Substitutions in an antibody Fv modelled against a bacterial cold shock domain-containing protein

Target, a cold shock domain-containing protein: MQGTIQSIRAERGFGFIRDSEGGDVFFHRSALANPDTFNTLEVGMVVEFEPESGPKGARAAKITVIP

Starting Fv, with the heavy and light chains each numbered sequentially: VH: QVQLPESGPRLVKPSETLSLTCSVSGESISNGTAYWTWIRQHPGKGLEWIGNILASGITFYSPSLKTRLTISIDTSKNQFYLRLNSATAADTAVYYCARVSEQFKPETDHFEVSHVWGQGTTVTVSS VL: DIVMTQSPLSLPVTPGEPASISCRSSQSLNEKYGFVLIDWYLQKPGQSPQLLIYLISNRASGVPDRFSGSGSGTYFTLKISRVEAEDVGVYYCMQDYELPPTFGQGTKVEIK

Modelled complex:
Amino acid sequence: MQGTIQSIRAERGFGFIRDSEGGDVFFHRSALANPDTFNTLEVGMVVEFEPESGPKGARAAKITVIP
Amino acid sequence: QVQLPESGPRLVKPSETLSLTCSVSGESISNGTAYWTWIRQHPGKGLEWIGNILASGITFYSPSLKTRLTISIDTSKNQFYLRLNSATAADTAVYYCARVSEQFKPETDHFEVSHVWGQGTTVTVSS
Amino acid sequence: DIVMTQSPLSLPVTPGEPASISCRSSQSLNEKYGFVLIDWYLQKPGQSPQLLIYLISNRASGVPDRFSGSGSGTYFTLKISRVEAEDVGVYYCMQDYELPPTFGQGTKVEIK
């Protein structure tokens, strides 16, 4: 699934992806295949991700930046 | 116990570089979940977040300070550093370093958050 | 930047009575994924700030249960159910909703 980085919270290590339906999808840096990828993320970047069910709702896994 | 004493010159002249060291004891600075953080407290204006650094060397900066700001880390000395170029009187503050740690539990999506702060060091920017 | 405005700025208290501090944001801080991104700090006299409450309502380790946080949208509250003498100091709210995190101007709590 594709989405756009909506927000990033550096002090907490998480952010939100805006999906194609306008929803916000939670992600934590621990869900990234490469933790260093979190520090390259900027608001507005397009990403590929796997949606999954978390305890509090939809969250993202396996996030990859699309060049 | 983890301790984070701040050190550096207490008086800085305008236009010069403000430089501080945070010396970490009781824990390796290489522990991978901590954000090694600088915060300052202005006289009469309260607290301002400056930025942080991970053990990997990756940084996040306050947008208002970013053009003058460098935060760096030396894991061999167990220290991290603040450099703020082109100091002005507005940079007069008490400067704190802090270990900001969070542990995310993916099974519950719960954060366990802990902070350790240094005691603070006063820096005055004056001619 | 999001502006956080605290009220009152000075709060004289009598030990044993409740106290309440509010914090208002310049824009709505809507819950995301069950999180409300507000923290509270206490700076006791002569000490560094310490974390009291994170993510609106979670007490940090060692924080007594007389402290509680609540709120949503633009309005957030820290409550102390029964003030004790060691609770004096300056209380700050902080938003962590977007970069940079920003603090309220502080509320000084002192014994009457």

All structures and effects on binding were computed, and none was measured.

Trial 1. Heavy D109Y + V113M was disfavored by the calculation relative to the starting design, which remained the reference. In CDR-H3, D109 had formed a salt bridge with target R59, lain against P55 and K56, and hydrogen-bonded to K56 through the backbone, whereas V113 only grazed target R12. Tyrosine removed the charge and both substitutions added bulk, but the variant could not be placed reliably, leaving the cause unresolved.

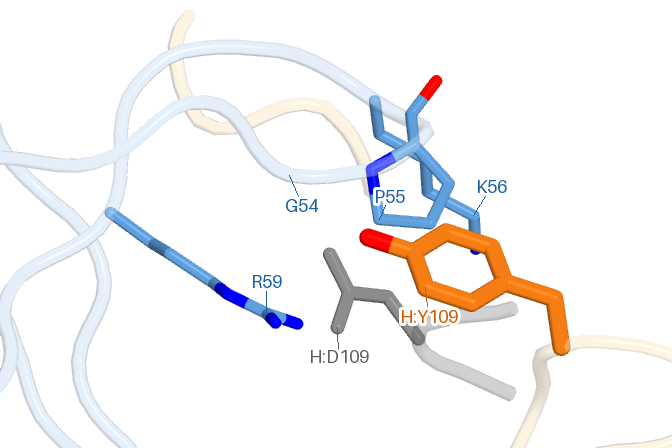
Heavy D109Y overlaid on the earlier pose near target P55, K56 and R59, with the old side chain gray, the new one orange and target residues blue. Each close-up shows one of several predicted models, with close polar atoms joined by dashes; the text follows the consensus of the predictions, so the two can differ.

Trial 2. Heavy F60A scored level with the reference and was not retained. The CDR-H2 ring had rested on target A10 and N39, and alanine kept only a marginal contact with N39. Heavy L54 and S56 meanwhile engaged target D36, while the salt bridge from light D96 to target R9 was lost. The ring appeared dispensable, perhaps because its neighbors compensated.

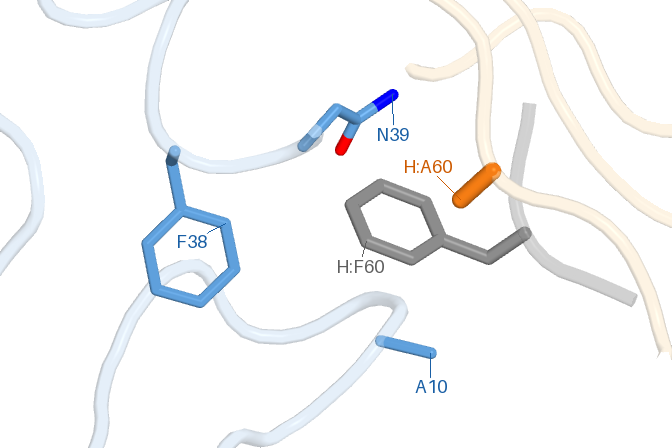
Heavy F60A beside target A10, F38 and N39.

Trial 3. Computed binding went down with heavy F104Y + F111V, and the pair was discarded. These CDR-H3 phenylalanines had covered an aromatic patch on the target, F104 meeting F26 and H28, and F111 meeting F14 and H28. No dependable pose emerged. Either an added hydroxyl or a shorter side chain could have disturbed this fit.

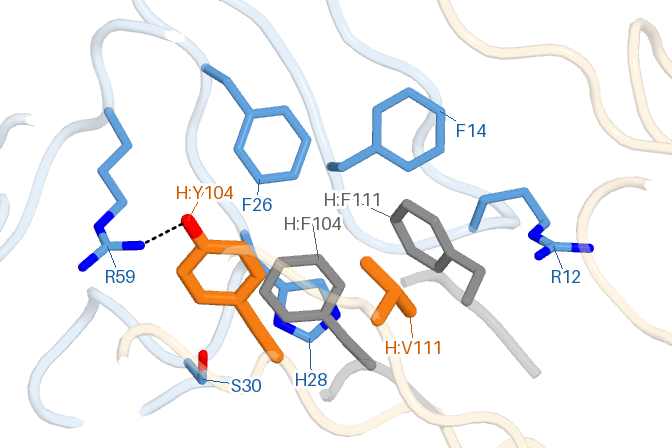
Heavy F104Y + F111V near target F14, F26 and H28.

Trial 4. Light Y33K was predicted to bind more weakly, so the reference was unchanged. This CDR-L1 tyrosine had packed against target F16, F26, K56 and G57 and hydrogen-bonded to the G57 backbone. The variant's position on the target was uncertain. Lysine probably could not replace a flat ring against the two phenylalanines, and it would have brought a like charge toward target K56.

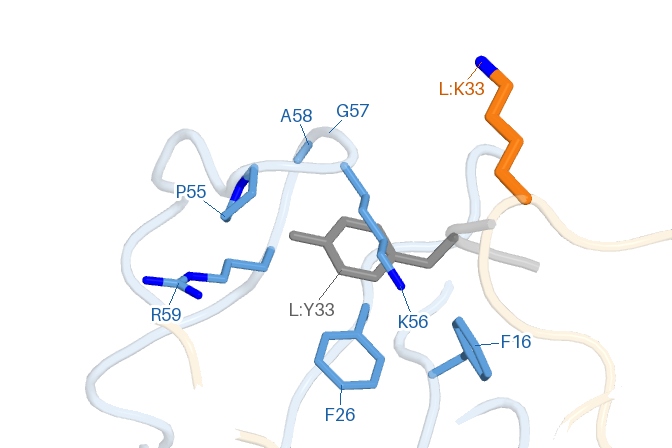
Light Y33K overlaid on the earlier pose near target F16, F26, K56 and G57.

Trial 5. Light N30E was favored by the calculation and became the reference. Neither asparagine nor glutamate made persistent target contact from this CDR-L1 position. Instead, neighboring light E31 gained a salt bridge to target R9 as light D96 lost its bonds to that arginine. Heavy F104 also reached target R59, and heavy D109 reached G54. The effect seemed indirect, possibly a shift of the loop or a longer-range attraction to the target's basic residues.

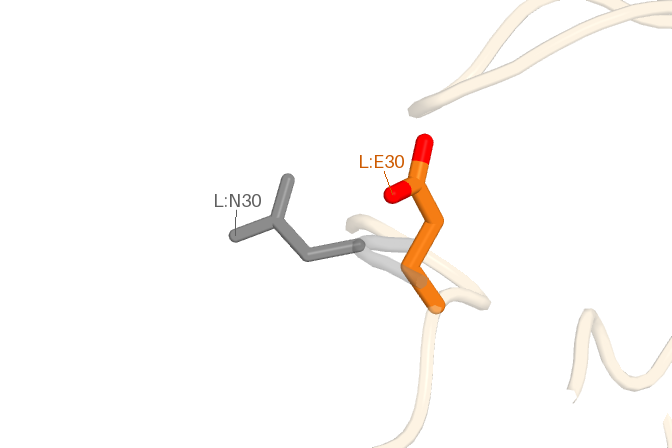
Light N30E, with the earlier binder overlaid on the new pose and no target residue close enough to draw.

Trial 6. Heavy F111I + light Y97L scored below the reference and was set aside. Isoleucine did not sustain the contacts of F111 with target F14 and H28. In CDR-L3, Y97 had held target R9 through packing and both side-chain and backbone hydrogen bonds, whereas leucine, with no ring or hydroxyl, scarcely reached it. Either loss could have accounted for the decline.

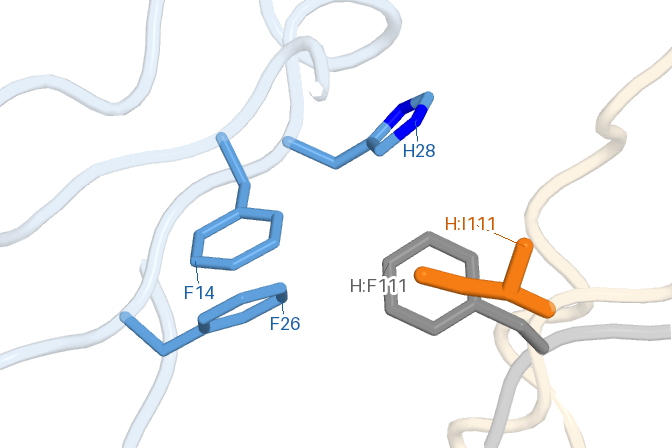
Heavy F111I near target F14, F26 and H28.

Trial 7. With heavy E102N + F111I + light D96S, computed binding went up sharply, and all three substitutions entered the reference. Heavy E102 and light D96 had each formed a salt bridge with target R12. The neutral N102 hydrogen-bonded to R12 and the target E11 backbone, and made a backbone hydrogen bond with target H28. S96 packed against E11 and R12. Removing two carboxylates may have eased repulsion near the acidic E11 while preserving contact with R12. This time I111 stayed against target F14 and H28, suggesting that its fit depended on its surroundings. No single substitution could be credited.

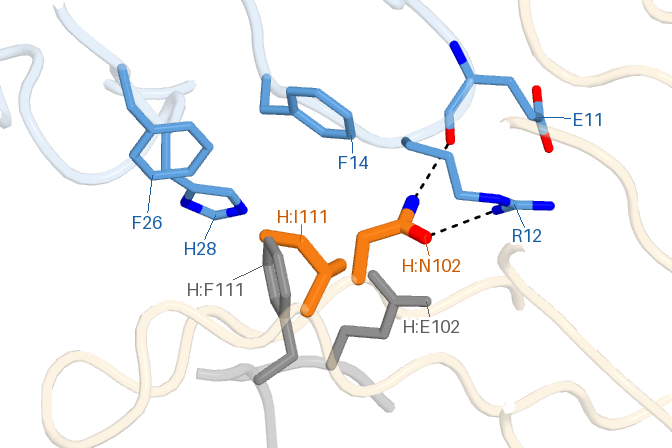
Heavy F111I + E102N among target E11, R12, F14 and H28.

Trial 8. Light K32G + Y97L was strongly disfavored by the calculation and was not kept. K32 in CDR-L1 had hydrogen-bonded to target Q6 and lain along F16 and D24, despite the nearby positive charge of target R18. Y97 had still held target R9. The complex could not be modelled with confidence. Glycine may have loosened the loop as well as removing a side chain, and leucine again lacked the tyrosine hydroxyl, but their contributions were not separated.

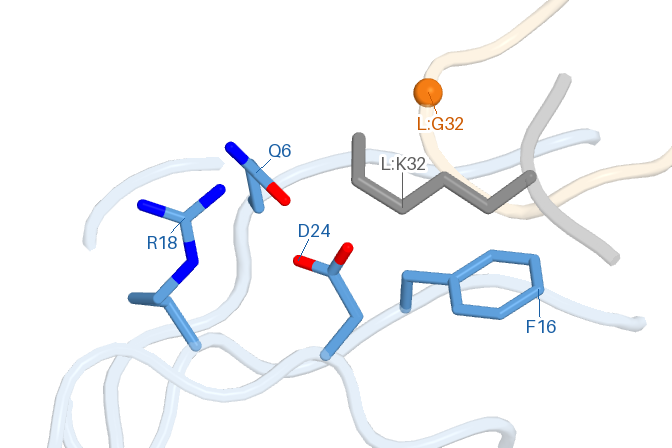
Light K32G overlaid on the earlier pose near target Q6, F16, R18 and D24.

Trial 9. Light F35L lowered computed binding, and phenylalanine was retained. Both side chains touched target F14, F16 and F26 from CDR-L1, so the identity of the partners did not explain the result. Nearby, heavy I111 exchanged target H28 for F26. A broad aromatic face probably complemented this phenylalanine cluster better than the smaller, branched leucine.

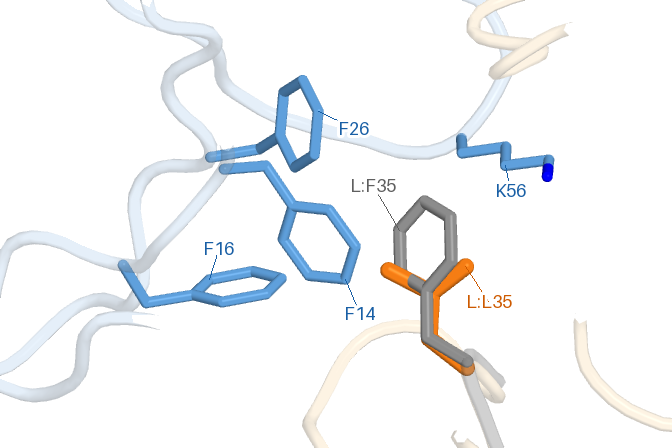
Light F35L against target F14, F16 and F26.

Trial 10. Heavy Y35W + light P101K left predicted binding essentially unchanged and was not adopted. In CDR-H1, tryptophan hydrogen-bonded to the backbone of target E11 rather than A10 and gave up the tyrosine's packing on R29. In CDR-L3, lysine added a salt bridge to target E11, which proline had only rested against. Heavy L54 and S56 lost contact with target D36, however, so gains and losses may have cancelled.

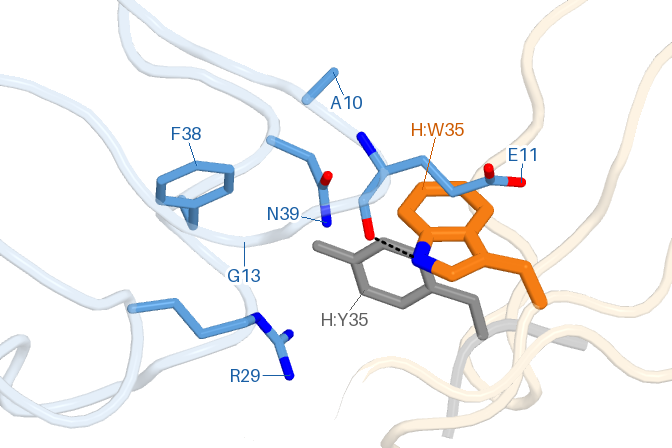
Heavy Y35W near target A10, E11 and R29.

Trial 11. Heavy F104A + light S96N scored far below the reference, which stood. F104 had spanned target F26, H28 and R59, and S96 had sat against target E11 and R12. No reliable pose was obtained. Alanine would have left much of the aromatic patch uncovered, and asparagine might have crowded the serine's site, but either could have been responsible.

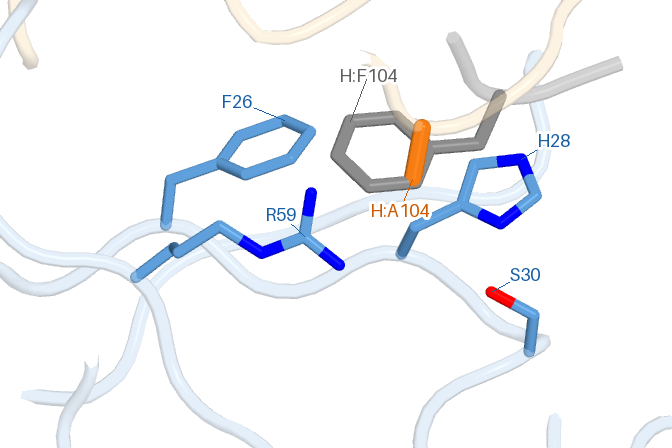
Heavy F104A near target F26, H28 and R59.

Trial 12. Heavy G32D + I58L was predicted to bind more tightly, and both substitutions were carried forward. G32 in CDR-H1 had made no lasting contact in the reference, whereas D32 formed a backbone hydrogen bond with target R29. Glycine had made such a bond in the starting design, so aspartate may have steadied the loop or added attraction to the arginine. In CDR-H2, leucine packed on target D36 and N39 as isoleucine had.

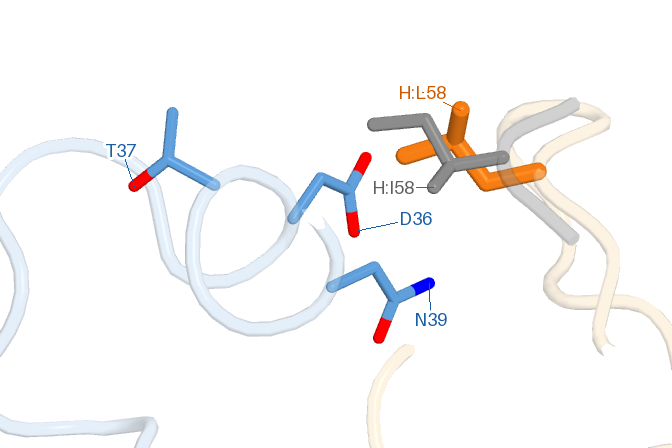
Heavy I58L beside target D36, T37 and N39.

Trial 13. The reversion heavy L58I scored about the same as the reference, and leucine stayed. Both isomers lay against target D36 and N39, so branching seemed to matter little here. By inference, the preceding gain came mainly from heavy G32D.

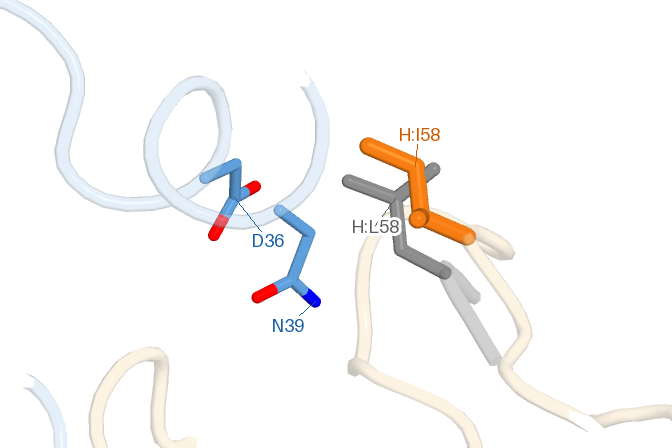
Heavy L58I beside target D36 and N39.

Trial 14. Heavy E107I + light Y33D was predicted to bind much more weakly and was dropped. Heavy position 107 in CDR-H3 only brushed target P55 with either side chain. Light Y33 had packed on target F16, F26, K56 and G57 and hydrogen-bonded to the D24 and A58 backbones, but aspartate kept only the F16 contact. A short, charged side chain on this aromatic surface was the likelier cause, in line with trial 4, although it was not tested alone.

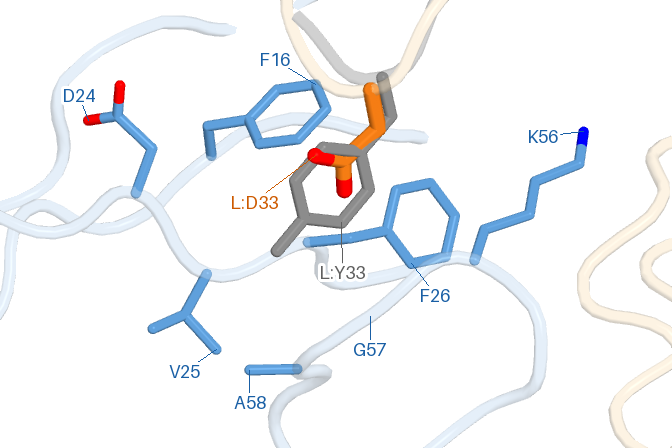
Light Y33D near target F16, D24, F26, K56, G57 and A58.

Trial 15. The calculation neither favored nor disfavored heavy L54D + D109Y, and the reference was kept. L54 in CDR-H2 had made only glancing contacts, whereas aspartate formed a salt bridge with target R29, although heavy D32 lost its bond to that residue. Y109 gave up the salt bridge to target R59 but spread across F26, G54 to G57 and R59, hydrogen-bonding to the G57 backbone. Broader packing and the new ion pair may have offset the losses. Unlike in trial 1, tyrosine was accommodated, with a different accompanying substitution and background.

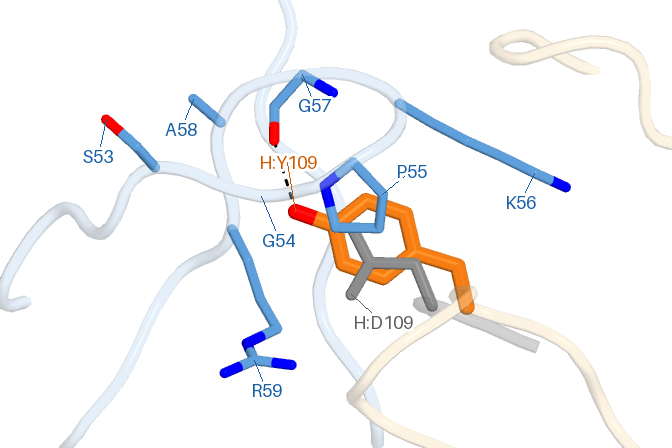
Heavy D109Y along target G54, P55, K56, G57 and R59.

Trial 16. Computed binding went down steeply with heavy T33I + light Y33G + Y97D, and none was retained. Heavy position 33 in CDR-H1 was barely within reach of target R29 before or after. Light G33 lost the tyrosine's packing and hydrogen bonds, merely skimming target F16 and D24. Light D97 kept a backbone hydrogen bond to target R9 but formed no salt bridge despite its opposite charge. Removal of the two tyrosines plausibly drove the decline, in unknown proportions.

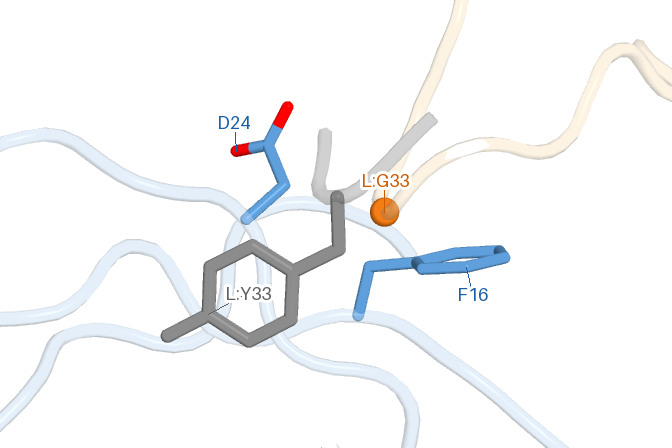
Light Y33G near target F16 and D24, with the earlier binder overlaid on the new pose.

The best design overall was the reference from trial 12, carrying heavy G32D + I58L + E102N + F111I and light N30E + D96S. It was predicted to bind much more tightly than the starting Fv, and its interface was modelled with confidence.

Final Fv: VH: QVQLPESGPRLVKPSETLSLTCSVSGESISNDTAYWTWIRQHPGKGLEWIGNILASGLTFYSPSLKTRLTISIDTSKNQFYLRLNSATAADTAVYYCARVSNQFKPETDHIEVSHVWGQGTTVTVSS VL: DIVMTQSPLSLPVTPGEPASISCRSSQSLEEKYGFVLIDWYLQKPGQSPQLLIYLISNRASGVPDRFSGSGSGTYFTLKISRVEAEDVGVYYCMQSYELPPTFGQGTKVEIK

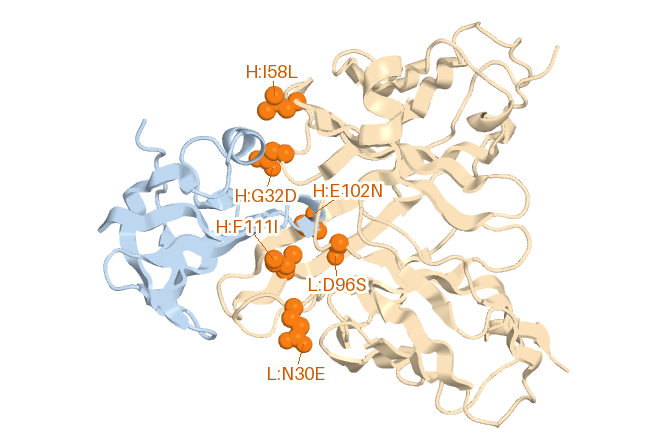
The final complex, with the target pale blue, the binder pale orange and side chains differing from the start shown as orange spheres.

The predictions favored aromatic cover for target F14, F16, F26 and H28. Single substitutions supported tyrosine at light 33 and phenylalanine at light 35. Phenylalanine at heavy 104 and tyrosine at light 97, the latter holding target R9, were supported only by combined changes. Around target E11 and R12, the favored combination placed neutral polar residues at heavy 102 and light 96, with isoleucine at heavy 111 on the adjoining aromatic patch. Acidic residues paired with the target's arginines, light E31 with R9, light D39 with R12 and heavy D109 with R59, although the last was replaceable in one setting. Acidic side chains were also favored at light 30 and, by inference, heavy 32, without direct salt bridges. Heavy 58 accepted leucine or isoleucine, and heavy 60 tolerated alanine. The changes to avoid, on these predictions, were those that put small, aliphatic or charged residues in place of the rings at light 33, 35 and 97 or heavy 104.